Scientist: Which surface does the binder cover? The target is phenylacetate-CoA oxygenase from Thermus, possibly a single domain: MVERYWEALKGVKDPEVPVLSVVEMGMVRGLEAEGEKVRVRFRPTFSGCPAQRLIQEEIRRALLEAGAKEVEVVTDLSPWSTEELSPEARAKLQGFGIAPPLPLALAEEALPPCPRCGSPDVVLRNPFGPALCKALYQCRACGEVFEAFKAV

The starting minibinder is: NEEELLEMMRILIKIRRKLTRIEIKLERREFRIDKSKNNSESKKEKKKIKKIIEIIIEIKQIIQKIIMIINMIIMILAEIEEIEKEKKKKQ

The two are predicted to dock like this:
Amino acid sequence: MVERYWEALKGVKDPEVPVLSVVEMGMVRGLEAEGEKVRVRFRPTFSGCPAQRLIQEEIRRALLEAGAKEVEVVTDLSPWSTEELSPEARAKLQGFGIAPPLPLALAEEALPPCPRCGSPDVVLRNPFGPALCKALYQCRACGEVFEAFKAV
Amino acid sequence: NEEELLEMMRILIKIRRKLTRIEIKLERREFRIDKSKNNSESKKEKKKIKKIIEIIIEIKQIIQKIIMIINMIIMILAEIEEIEKEKKKKQ
Repeated sequence: MVERYWEALKGVKDPEVPVLSVVEMGMVRGLEAEGEKVRVRFRPTFSGCPAQRLIQEEIRRALLEAGAKEVEVVTDLSPWSTEELSPEARAKLQGFGIAPPLPLALAEEALPPCPRCGSPDVVLRNPFGPALCKALYQCRACGEVFEAFKAV
Repeated sequence: NEEELLEMMRILIKIRRKLTRIEIKLERREFRIDKSKNNSESKKEKKKIKKIIEIIIEIKQIIQKIIMIINMIIMILAEIEEIEKEKKKKQ
């Protein structure tokens, strides 16, 4: 029963980072099933994220389609950090040409290396890239333009 | 209602992502022109591309403001519903 609901949530993508599921993003902190009643602890990536109501609705819909009769979405107030992204999630970002977040210790002083050629010679093009959690950079060596996940 | 507002937000996020893909393509094209250099045709094309990129960035900023406004409306509607719910409890 619970495994079915976990599989359903793996199909729910973050609308701002659609290459990753809400599970891969670390937004699902707990999933409990009691019969056909399901309780999910949802953690937003930052407070005030305008997409969090949208994500909660997608979670609810996915669990109902998986067989739940009642879904309770409870907000987990614990802070989210990019340090929670697994090596698998980071590799997935890289494979789609999105620079994974730098370690927090480096985030304010270092620029992400180009995901195509590895060059450190990159320039910031847009601090508010396609989403608030991503910025747009350009590699001056190879010309690649890429999104980079902001560390928090 | 909230469902319609959430659908509008979903659409706006998709449009913003599409504009980012166009922005990326234009930045790459501008880089290639910069490498070729030094004639009036390439300078004219580069100037047009930069202008289009600026327009795309402005549109993305407007879309972001609209998304934030939609979120504020959703929050206000949720507060109004809570107030109505409290009134019903006391009746």

Colleague: Its first helix runs from the target helix bearing Arg53 and Leu54, past loops around Pro15 and Pro130, to strands carrying Leu136 and Val145. Its second helix lies against target Pro50. These structures and outcomes are all computed, and none has been checked by experiment.

Scientist: What do Glu2 to Asn and Thr20 to Ile do, in the binder's first helix?

Colleague: The score is essentially unchanged. Position 2 loses its salt bridge to target Arg53, while position 20 trades target Pro130 for Phe128. We keep the starting design as the working design.

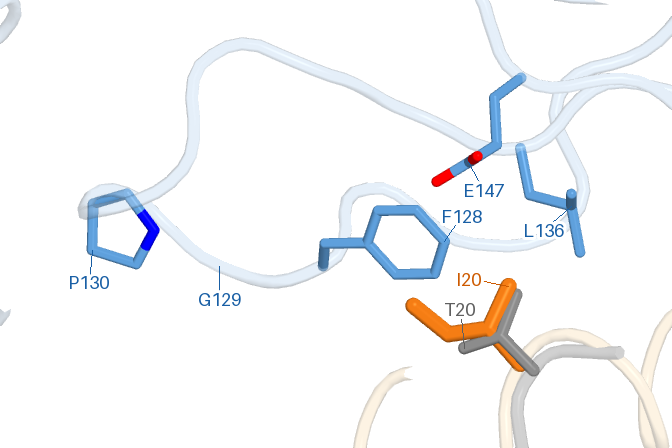
Thr20 to Ile near target Phe128 and Pro130, with the old side chain gray, the new one orange and target residues blue. In every panel, a dashed line is a polar contact in that particular model; some don't hold up in repeat predictions, and the text doesn't count them.

Scientist: And Arg17 to His with Glu27 to Leu, further along?

Colleague: This mutant is predicted to improve binding and becomes the working design. His17 stays against target Pro18 and adds a hydrogen bond to the Pro15 backbone. Leu27 gives up a salt bridge to target Arg125 but still touches it and Val145, whose nonpolar surface may suit leucine. Either mutation could be responsible.

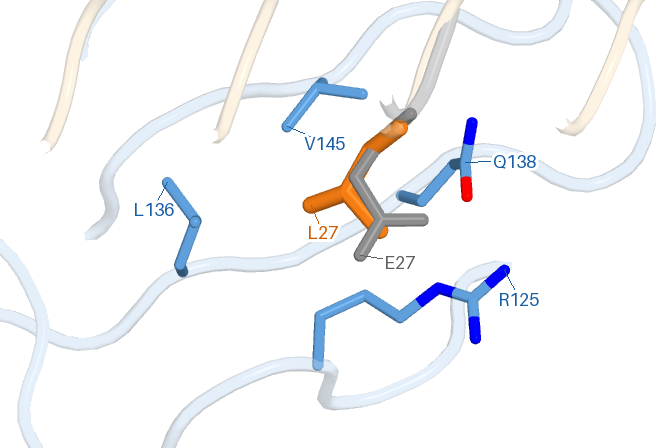
Glu27 to Leu beside target Arg125 and Val145.

Scientist: What about Arg28 to Glu and Phe31 to Met, late in that helix?

Colleague: They make little difference in silico, so neither is kept. Glu28 replaces a salt bridge to target Glu144 with like charges, yet still holds Val145. Met31 keeps target Arg140 and exchanges Cys142 and Gly143 for Gln138. The salt bridge looks dispensable, unless new contacts elsewhere compensate.

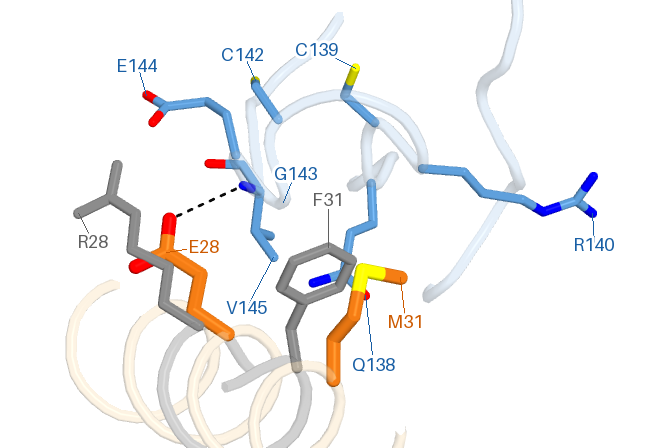
Arg28 to Glu and Phe31 to Met near target Arg140, Glu144 and Val145.

Scientist: Suppose we combine Arg10 to His, Arg28 to Lys and, in the second helix, Gln64 to Ser?

Colleague: The score is level, and the working design stays. His10 remains against target Leu54, losing both the attraction to Glu58 and the repulsion from Arg61, which may cancel. Lys28 preserves the target Glu144 salt bridge and Val145 contact. Gln64 has only a marginal contact to lose.

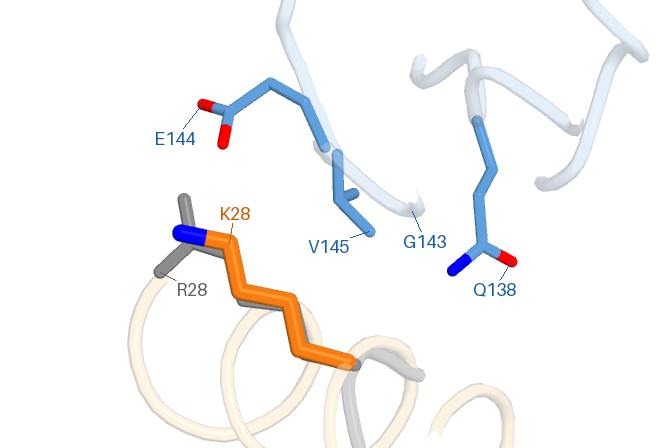
Arg28 to Lys beside target Glu144 and Val145.

Scientist: How about Ile24 to Met, with Lys60 to Arg and Ile63 to Gln in the second helix?

Colleague: That mutant is superior by the score, and all three carry forward. Flexible Met24 keeps target Leu136 and Val145 and also reaches Phe146. Where lysine only grazes the target, Arg60 hydrogen-bonds to the Arg125 backbone and rests against Asn126. Position 63 has no stable contact either way. The added reach plausibly helps, though no mutation is isolated.

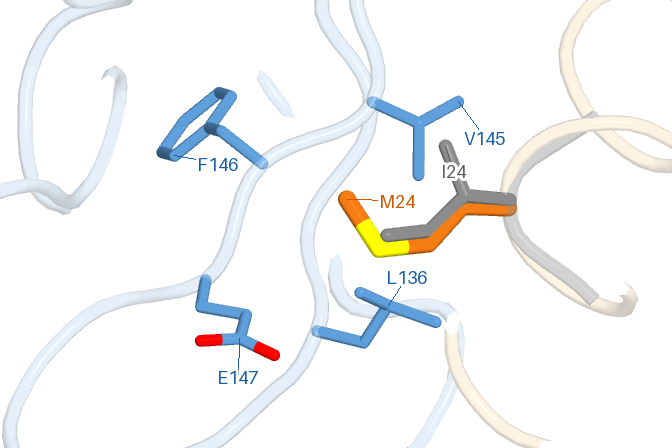
Ile24 to Met near target Leu136, Val145 and Phe146.

Scientist: What happens with His17 to Lys and Phe31 to Leu?

Colleague: They are predicted to impair binding, so both are dropped. Lys17 keeps the hydrogen bond to target Pro15 but leaves Glu16. Leu31 touches target Gln138 and Gly143, losing Arg140 and Cys142. Leucine may cover that loop less well than a broad ring.

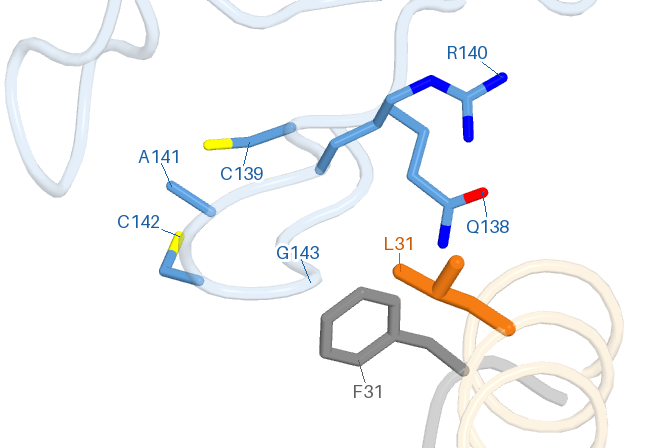
Phe31 to Leu by the target loop from Arg140 to Cys142.

Scientist: And Arg10 to Tyr, Glu23 to Ser and Ala78 to Gly?

Colleague: This set underperforms in silico and is discarded. Tyr10 keeps target Leu54 without the Glu58 salt bridge, a loss tolerated with histidine. Short Ser23 loses the hydrogen bond to target Asn126 and the contact with Leu136. Position 78 touches no target residue, but glycine can destabilize a helix. I suspect those last two mutations more.

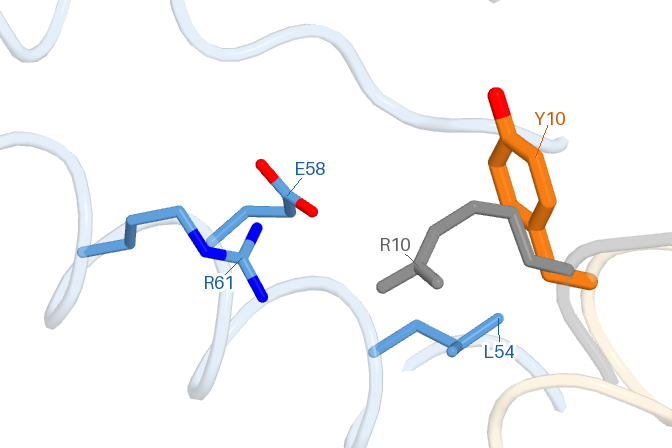
Arg10 to Tyr near target Leu54, Glu58 and Arg61.

Scientist: What of Leu6 to Glu, near the binder's start, with Leu27 to Val?

Colleague: The mutant is far inferior by the score, and we keep neither. Glu6 gains a salt bridge to target Arg53 but puts charge against nonpolar Leu54. Val27 still touches target Arg125 and Val145, yet the backbone hydrogen bond to Gln138 disappears. Valine is shorter and less suited to helices, so it may seat this segment poorly.

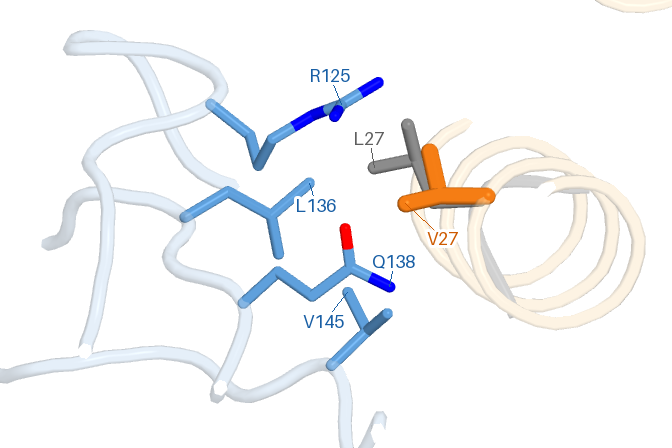
Leu27 to Val near target Arg125, Gln138 and Val145.

Scientist: How do Met24 to Leu and Arg28 to His fare, facing the target's strands?

Colleague: They are predicted to impair binding greatly and are set aside. Leu24 keeps target Leu136 and Val145 but misses Phe146. His28 touches only target Gly143, losing Glu144 and Val145. Both Glu28 and Lys28 hold Val145 in mutants that score level, so that contact may matter more than charge.

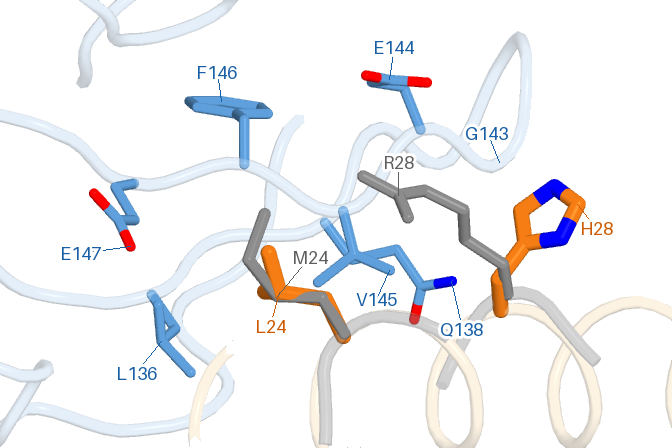
Met24 to Leu and Arg28 to His near target Glu144, Val145 and Phe146.

Scientist: Does Arg16 to Glu matter, with Leu77 to Ile in the second helix?

Colleague: The score hardly moves, so the working design stands. Binder position 16 goes from a salt bridge with the target's own Glu16 to a like-charge pairing, and position 77 loses a faint touch on target Arg53. A new salt bridge from binder Arg21 to target Glu147 might offset this.

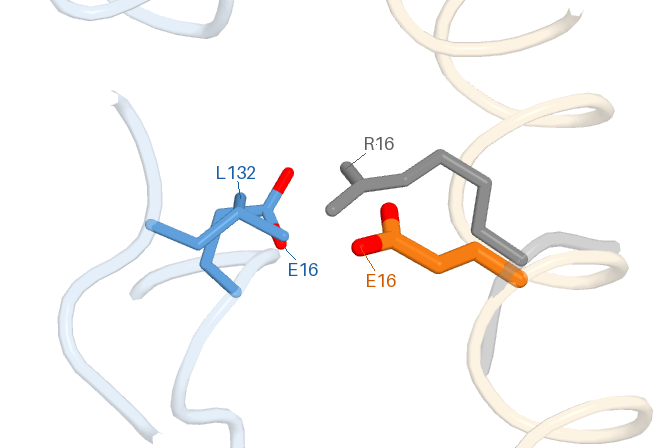
Binder Arg16 to Glu near target Glu16 and Leu132.

Scientist: And Phe31 to Gln with Leu77 to Asp?

Colleague: This pair is inferior by the score and is not kept. Gln31 hydrogen-bonds to target Gln138 and the Cys139 backbone but abandons the ring's contacts with Arg140, Cys142 and Gly143. Asp77 makes no lasting contact. Hydrogen bonds may not repay the lost surface, although aspartate could also weaken the helix.

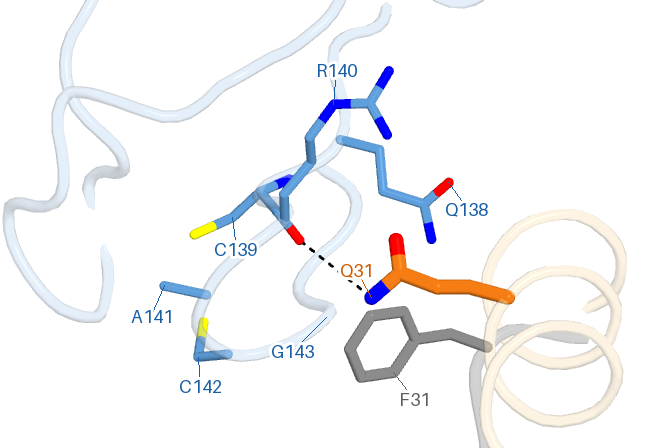
Phe31 to Gln near target Gln138, Cys139 and Arg140.

Scientist: What about Ile13 to Lys and Arg16 to Leu, midway along the first helix?

Colleague: The mutant underperforms heavily in silico, so we discard it. Lys13 leaves target Pro15 and takes over the salt bridge to target Glu16, while Leu16 moves against target Pro130. Since losing Arg16 is tolerated with glutamate, the missing nonpolar contact at 13 seems the likelier cause.

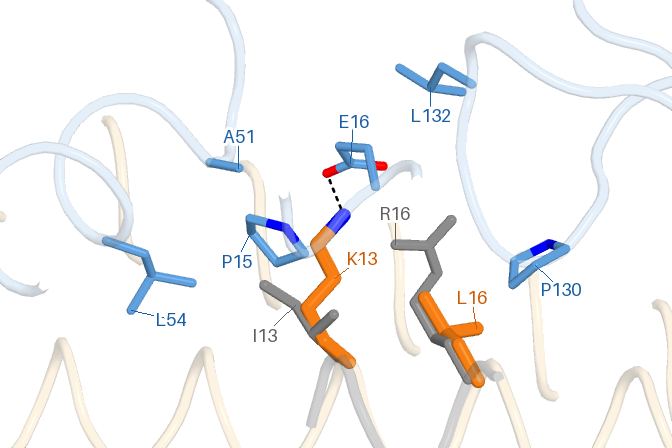
Ile13 to Lys and Arg16 to Leu near target Pro15, Glu16 and Pro130.

Scientist: Suppose we make Met24 to His and Arg60 to His?

Colleague: Predicted binding is strongly impaired, and neither carries forward. His24 misses target Phe146 and sets a polar ring against nonpolar Leu136 and Val145. His60 hydrogen-bonds to target Asn126 instead of the Arg125 backbone. Both positions may favor longer, more flexible side chains.

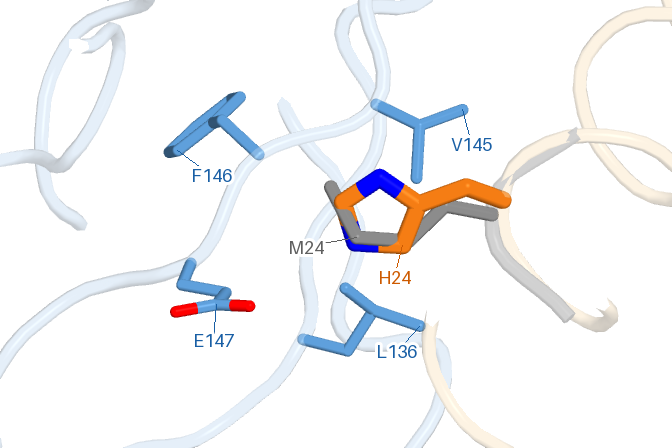
Met24 to His near target Leu136, Val145 and Phe146.

Scientist: How about Leu6 to Phe with Ile74 to His, one in each helix?

Colleague: This mutant outperforms the working design in silico and replaces it. Where Leu6 now touches only target Leu54, Phe6 also covers Arg53 and Glu57, whose side-chain carbons can support a ring. His74 keeps target Pro50 and adds a hydrogen bond to Arg53. Both plausibly contribute.

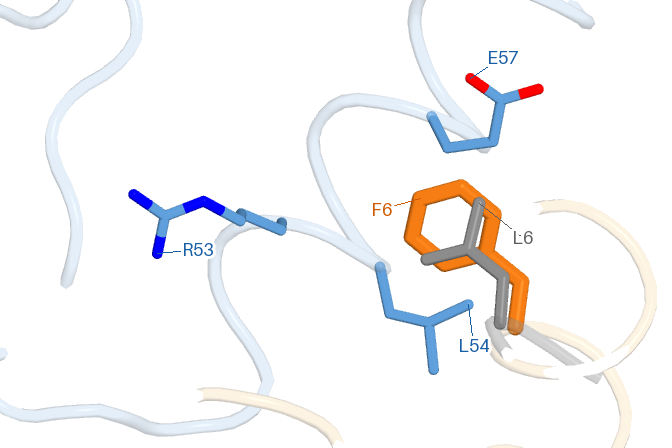
Leu6 to Phe beside target Arg53, Leu54 and Glu57.

Scientist: And Ile66 to Phe with Glu84 to Gln, both in the second helix?

Colleague: They are predicted to impair binding and are dropped. Neither position has a stable target contact before or after. Some first-helix contacts shift, but they offer no clear explanation.

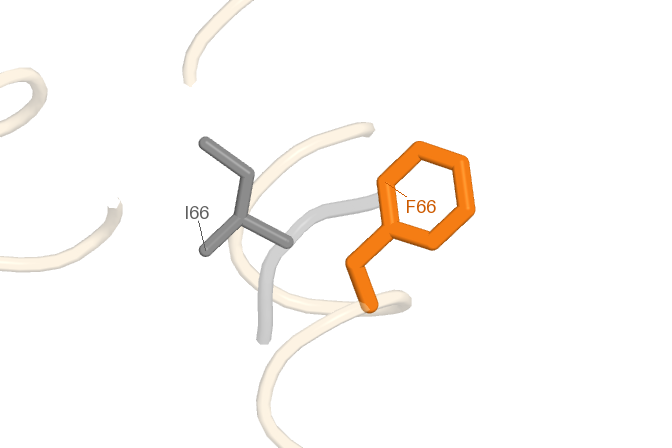
Ile66 to Phe, with the old binder laid onto the new pose and no target residue close enough to draw.

Scientist: What do Arg21 to Lys and Leu77 to Ala do?

Colleague: The mutant is inferior by the score, so the working design remains. Position 21 only brushes the target, at Phe96 before and Glu147 after. Leu77 lies against target Arg53 in this working design, and small Ala77 loses that contact, which may explain the decline.

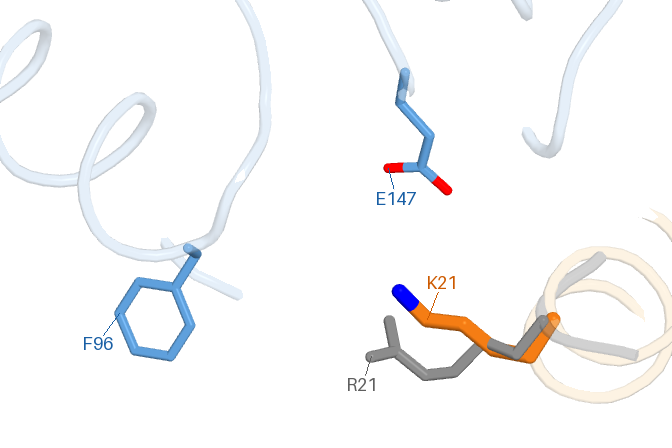
Arg21 to Lys near target Phe96 and Glu147.

Scientist: Which design is best overall?

Colleague: The one carrying Phe6, His17, Met24, Leu27, Arg60, Gln63 and His74. It is far superior to the start by the score, with a confidently predicted interface: NEEELFEMMRILIKIRHKLTRIEMKLLRREFRIDKSKNNSESKKEKKKIKKIIEIIIEIRQIQQKIIMIINMIHMILAEIEEIEKEKKKKQ

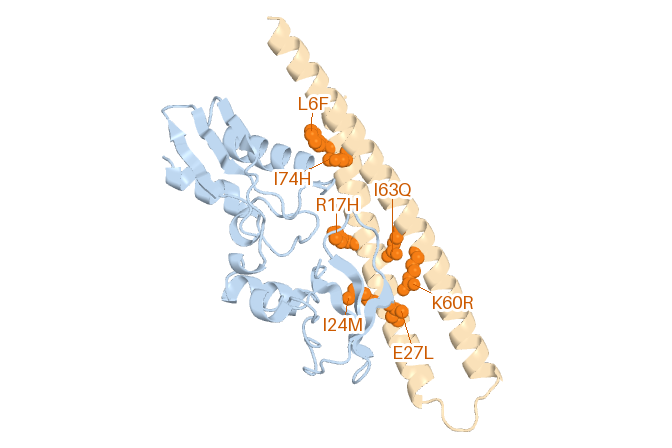
The final complex, target pale blue and binder pale orange, with side chains that differ from the start as orange spheres.

Scientist: So what does this target want from a binder?

Colleague: With the caveat that every mutant combines mutations, the predictions favor nonpolar side chains along the first helix: Phe6 on target Leu54, Ile13 on Pro15, Met24 and Leu27 around Val145, and Phe31, or perhaps methionine, by Arg140. Position 28 seems to need enough length to lie along target Val145.

They also favor hydrogen bonds from binder His17 to target Pro15, Glu23 to Asn126, Arg60 to Arg125 and His74 to Arg53, with leucine at 77 beside that arginine. Individual salt bridges appear less important. They disfavor charge at binder positions 6 and 13, histidine at 24, 28 and 60, leucine at 24, and shorter side chains at 23 and 27.